Side-chain replacements in a minibinder against a REX1-B-like protein

The target is a DNA repair REX1-B-like protein from Pyroglyphidae, possibly a single domain of it. Its site is mostly helical, with hydrophobic side chains bordered by polar and charged ones.

Target sequence: MIQKVFQLQEEREHSLKIFEEGYKIYMTNQSNCNLTKFRQLVTDVTKDFKRISTGMIDVAKYFRHNERDDLAKLIMSLQEEEENRLQLSAKLQMAKKEATDNRDAVPNLWNKVAHLKELYNNSIQMVNECVENLRTETDKISY

Starting 63-residue binder: MNPLVQLVLPQARKVYVKKAMKKGVSAKKAKKDFDKGVKKIREKGPDLDDEEFLIAVEELVNQ

All structures and outcomes here are computed, and none is an experimental measurement. The binder initially meets the target through its first and third helices. Each variant is made from, and compared with, the best design so far, called the incumbent.

(1) Binder Lys14 to Met is paired with Glu58 to Arg. Lys14 lies near the like charge of target Lys97, while Glu58 hydrogen-bonds to Thr36 and forms a salt bridge with Arg39. The pair is predicted to harm binding. Met14 touches target Gln30, but Arg58 loses both polar bonds and brings positive charge against Arg39. This reversal is a plausible cause, although it is not tested alone.

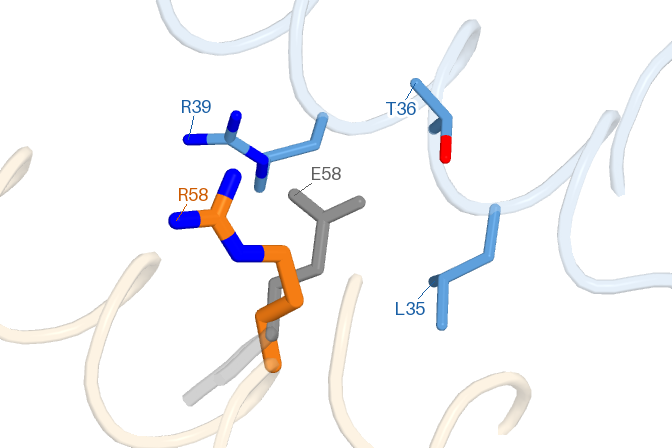
Glu58 to Arg near target Leu35, Thr36 and Arg39, with the old side chain gray, the new one orange and target residues blue. The close-ups each come from a single predicted structure, whose polar contacts are dashed; the text goes by what most predictions agree on, which may be fewer bonds.

(2) Binder Lys14, beside target Lys97, becomes Leu, and Leu54, which rests on target Arg39 and Val42, becomes Arg. The variant is modelled as a far worse binder than the incumbent. No reliable bound arrangement emerges. Repulsion between Arg54 and target Arg39 is possible, but there are no contacts to confirm it.

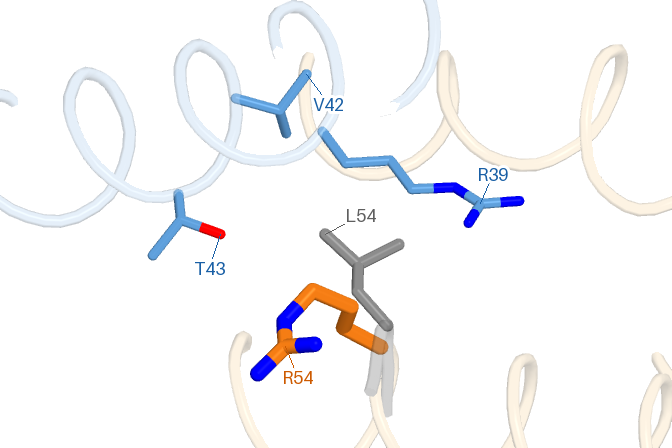
Leu54 to Arg, with target Arg39, Val42 and Thr43.

(3) Binder Asn2 to Trp replaces a loop residue that hydrogen-bonds to target Thr46. The change appears detrimental to predicted binding. Trp2 still touches Thr46 but makes no hydrogen bond, and binder Pro10 loses target Met94 and Lys97. The large ring may unsettle the first helix.

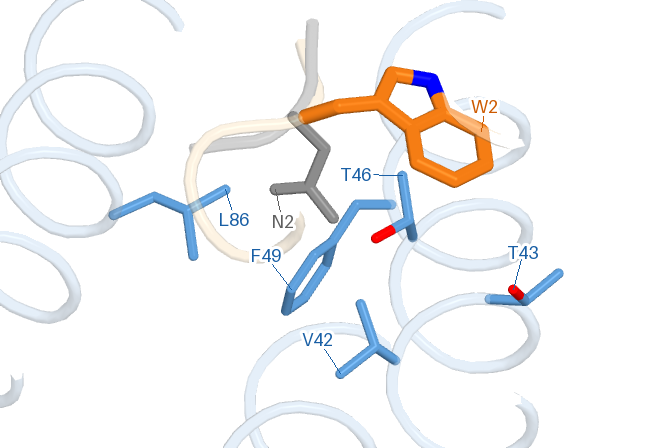
Asn2 to Trp, with target Thr46 and its neighbors.

(4) Binder Leu4 to Phe alters a first-helix residue lying against target Phe19, Leu86 and Ala90. Afterward, the computed affinity is lower. Phe4 additionally reaches target Phe49 and Ser89, but binder Pro10 loses Met94 and Asp50 loses Thr46. The pocket may accept a ring only at the expense of the fit elsewhere.

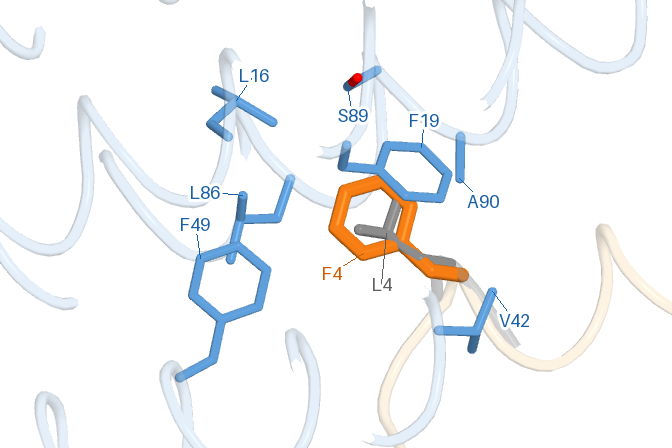
Leu4 to Phe among target Phe19, Phe49, Leu86 and Ala90.

(5) Binder Pro3, which touches target Leu86 and Gln87 at the start of the first helix, becomes Ile. This binder is expected to bind more tightly than the incumbent, and succeeds it. Ile3 meets target Val42 and Leu86, and the binder shifts: Leu4 trades Phe19 for Val42 and Thr43, Gln6 reaches Met94, and Asn2 leaves Thr46. A branched hydrophobic side chain, free of proline's backbone constraint, probably lets the helix settle better.

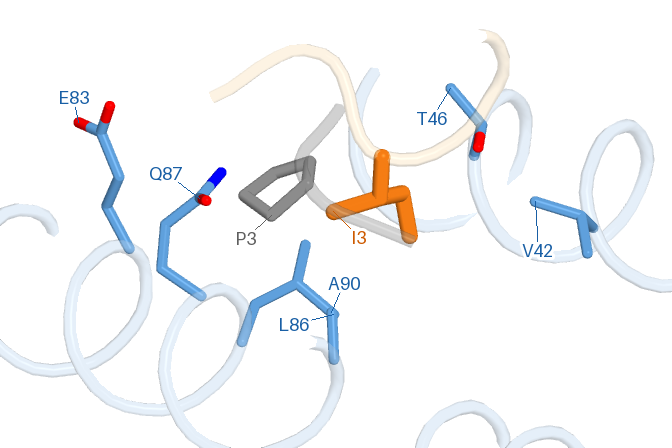
Pro3 to Ile, with target Val42, Leu86, Gln87 and Ala90.

(6) Binder Gln6 to Lys changes a residue resting on target Met94. The variant is a weaker predicted binder than the incumbent. Lys6 only grazes target Gln87 and Met94, and binder Ile3 loses Val42. A positive charge may be poorly suited to this spot, close to target Lys91.

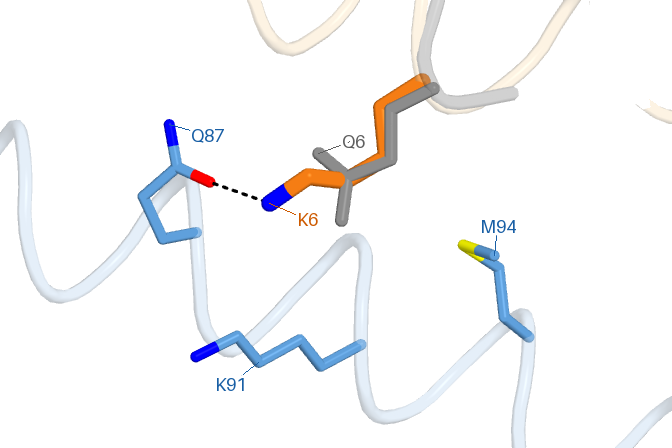
Gln6 to Lys beside target Gln87, Lys91 and Met94.

(7) Binder Leu4 to Ile is combined with Ala12 to Gly. Leu4 contacts target Val42 and Thr43, and Ala12 contacts Leu35. In the model, the combination is very harmful to binding. The binder moves, placing Ile4 against target Phe19, Val42, Phe49 and Leu86, while Ile3 loses Val42 and Leu86 and Gly12 hardly reaches Leu35. Either the altered branching or glycine's weak helix preference could be responsible.

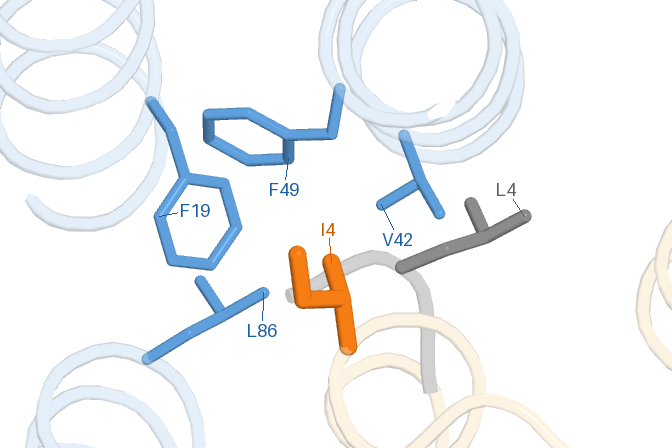
Leu4 to Ile with target Phe19, Val42, Phe49 and Leu86, the old binder superimposed on the new pose.

(8) Binder Val61, late in the third helix and against target Leu35, becomes Ser. The variant is computed to bind about as well as the incumbent, which is retained. Ser61 has no persistent target contact. Binder Val15 gains Leu35 while Gln11 loses it, so this peripheral packing seems replaceable.

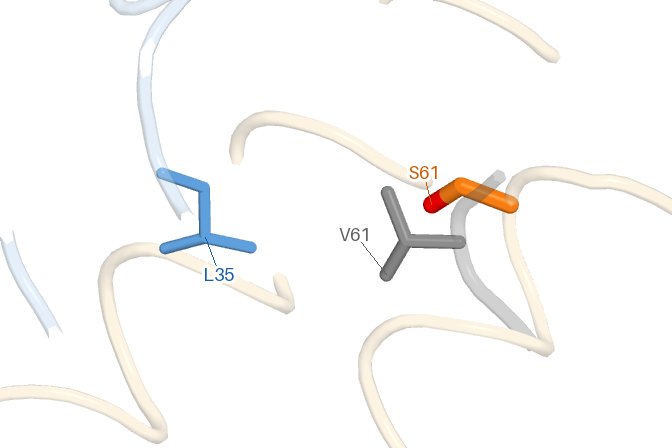
Val61 to Ser near target Leu35.

(9) Binder Glu51 to Phe replaces a third-helix residue that touches target Thr43 and forms a salt bridge with Lys47. The replacement appears strongly detrimental to modelled binding. The complex has no dependable pose, leaving the cause uncertain. A bulky hydrophobic ring may fit this polar patch poorly.

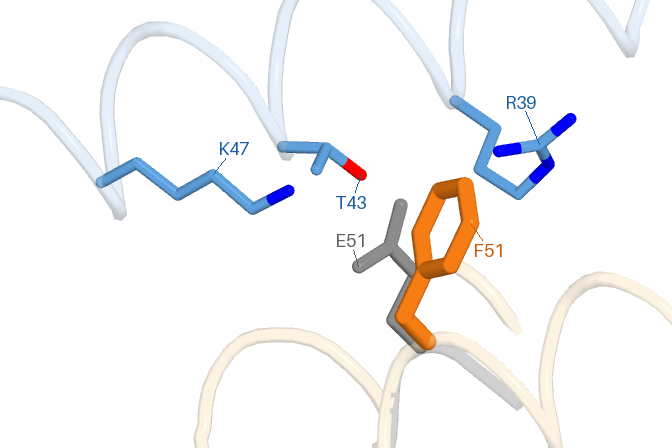
Glu51 to Phe with target Arg39, Thr43 and Lys47, the variant superimposed on the earlier design's pose.

(10) Binder Gln11, in the first helix, becomes Phe. The glutamine hydrogen-bonds to target Tyr26 and also lies against Leu35 and Phe38. After the replacement, predicted affinity is higher, and the variant becomes the incumbent. Phe11 keeps these neighbors and adds Met27, Gln30 and Asn34. The binder shifts, bringing Leu4 onto target Phe19 and Phe49. Filling this largely hydrophobic pocket with a ring apparently outweighs the lost hydrogen bond.

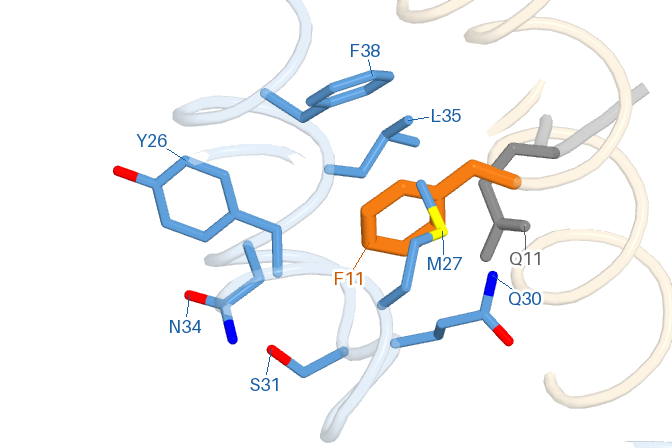
Gln11 to Phe among target Tyr26, Met27, Gln30, Asn34, Leu35 and Phe38.

(11) Binder Ile3 to Phe accompanies Lys19 to Arg. Ile3 now contacts target Leu86, Gln87 and Ala90, whereas Lys19 just brushes Asn32. The model suggests this binder should bind less tightly than the incumbent. Arg19 remains marginal, Phe3 loses Gln87, and binder Leu4 leaves Phe49 and Leu86. Crowding by the ring is the likelier explanation, though the replacements are not separated.

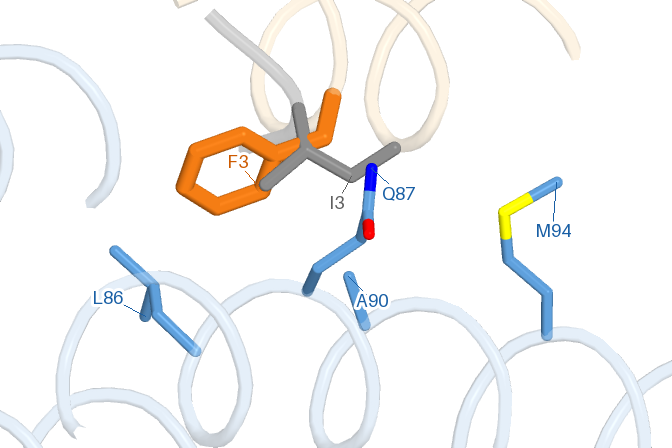
Ile3 to Phe, with target Leu86, Gln87, Ala90 and Met94.

(12) Binder Ile3 to Thr is paired with Phe11 to Gly. Ile3 lies on target Leu86, Gln87 and Ala90, and Phe11 occupies the pocket around Tyr26, Leu35 and Phe38. The variant is a much weaker predicted binder. Thr3 keeps Leu86 and Ala90, while target Tyr26 hydrogen-bonds to the binder backbone at Val8, Gly11 and Ala12. These bonds probably cannot repay the loss of the ring, although Thr3 may share the cost.

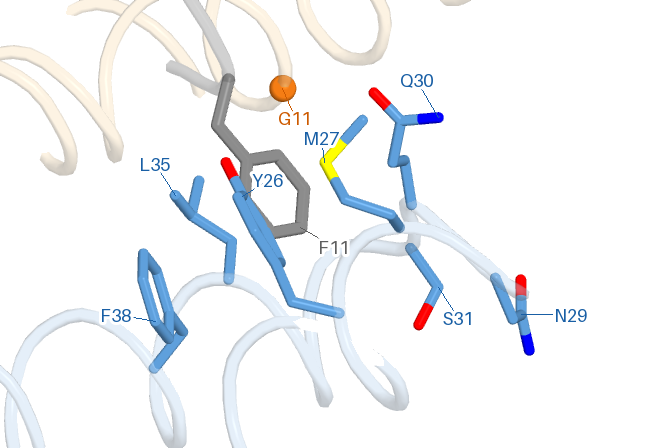
Phe11 to Gly, with target Tyr26, Met27, Leu35 and Phe38.

(13) Binder Asn2, again hydrogen-bonded to target Thr46 in the incumbent, becomes Leu. The replacement is computed to harm binding. Leu2 makes no lasting contact with the target. Together with the Trp variant, this suggests that a small polar side chain suits the position better than a hydrophobic one.

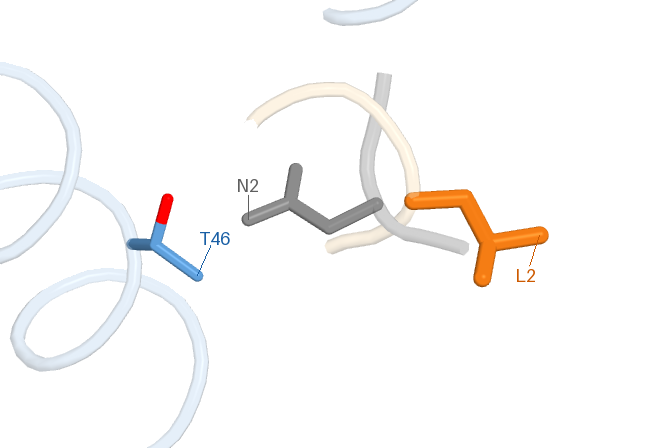
Asn2 to Leu near target Thr46.

(14) Binder Leu7 to Met is combined with Pro10 to Val, both in the first helix. Leu7 sits among target Phe19, Tyr23, Phe38, Ala90 and Met94, while Pro10 has no consistent contact. The variant is modelled as a better binder and becomes the incumbent. Met7 keeps the same neighbors, Val10 reaches Met94, and binder Lys14 gains a salt bridge with target Glu98. Methionine's flexibility and the removal of a mid-helix proline may both help, but neither is isolated.

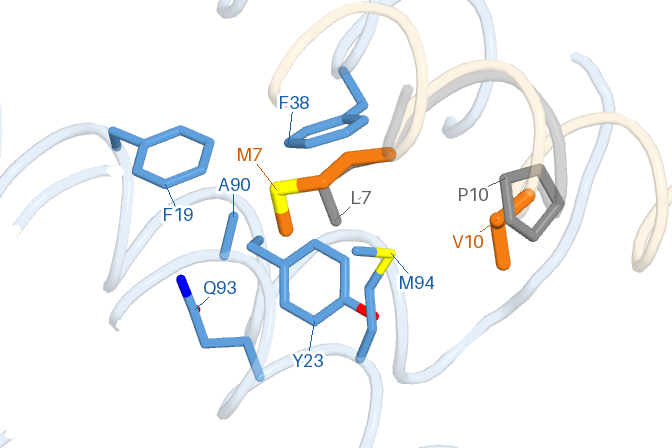
Leu7 to Met and Pro10 to Val, with target Phe19, Tyr23, Phe38, Ala90 and Met94.

(15) Binder Lys14 to Gly is paired with Glu51 to Arg. Lys14 forms salt bridges with target Glu98 and Asp101, and Glu51 now forms one with Arg39. The pair appears inconsequential for predicted binding, and the incumbent stands. Gly14 only skims target Gln30, and Arg51 only skims Thr43. The salt bridges may contribute little, or new packing may offset their loss: binder Ile3 and Gln6 gain Met94, and Val10 gains Lys97.

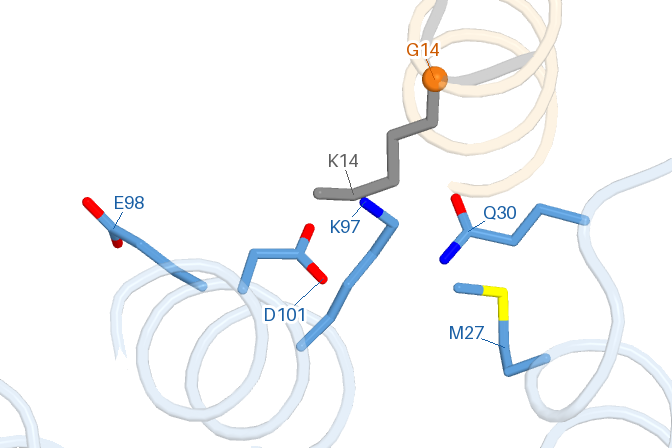
Lys14 to Gly, with target Met27, Gln30, Glu98 and Asp101.

(16) Binder Leu4 to Glu accompanies Glu51 to Leu. Leu4 contacts target Phe19, Val42 and Phe49, while Glu51 meets Arg39 and Thr43. With both replacements, computed affinity is lower. Glu4 lies against Phe19 and Leu86, Leu51 scarcely reaches the target, and binder Ile55 loses Arg39. A carboxylate in a hydrophobic pocket is probably costly, and Leu51 may also suit its polar surroundings poorly.

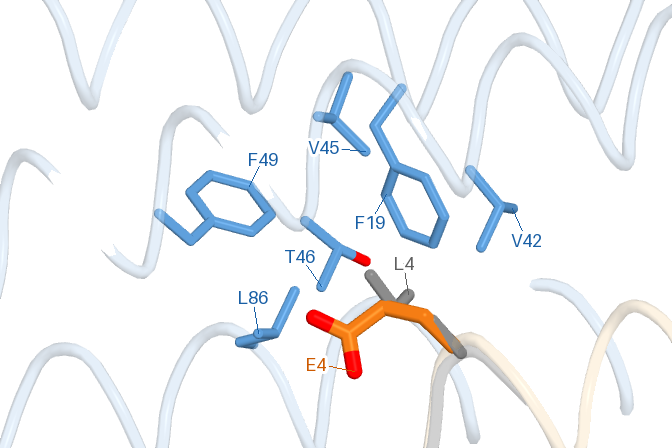
Leu4 to Glu among target Phe19, Val42, Phe49 and Leu86.

The best design is variant 14, which carries Pro3 to Ile, Leu7 to Met, Pro10 to Val and Gln11 to Phe. It is predicted to bind far better than the starting design, with a confidently modelled interface.

Final sequence: MNILVQMVLVFARKVYVKKAMKKGVSAKKAKKDFDKGVKKIREKGPDLDDEEFLIAVEELVNQ

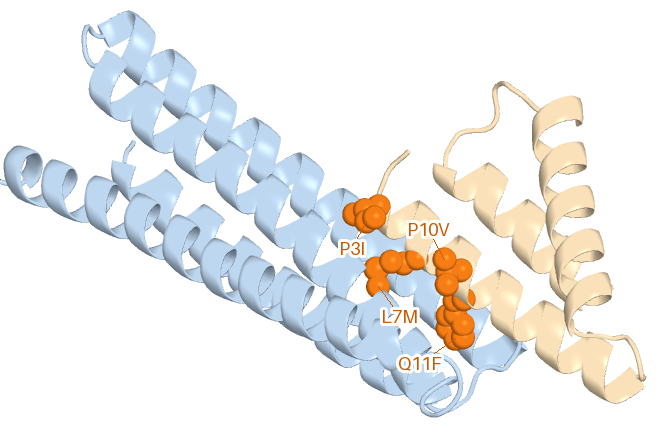
The final complex, with the target pale blue, the binder pale orange and side chains that differ from the start as orange spheres.

The predictions favor a first helix that presents well-fitted hydrophobic side chains. These are Ile3 against target Gln87 and Ala90, Leu4 against Phe19, Val42 and Phe49, Met7 among Tyr23, Phe38 and Met94, Val10 on Met94, and an aromatic Phe11 between Tyr26, Leu35 and Phe38. They also favor keeping a small polar residue at binder position 2 and, less certainly, Leu54 and an acidic Glu58 facing target Arg39. Binder positions 14 and 61 seem more tolerant, and position 51 accepts either charge in the settings examined.

The predictions disfavor rings at binder positions 2, 4 and 51, and Lys at 6. Paired replacements also caution against a ring at 3, charge at 4, Gly at 11 or 12, and Arg at 54 or 58.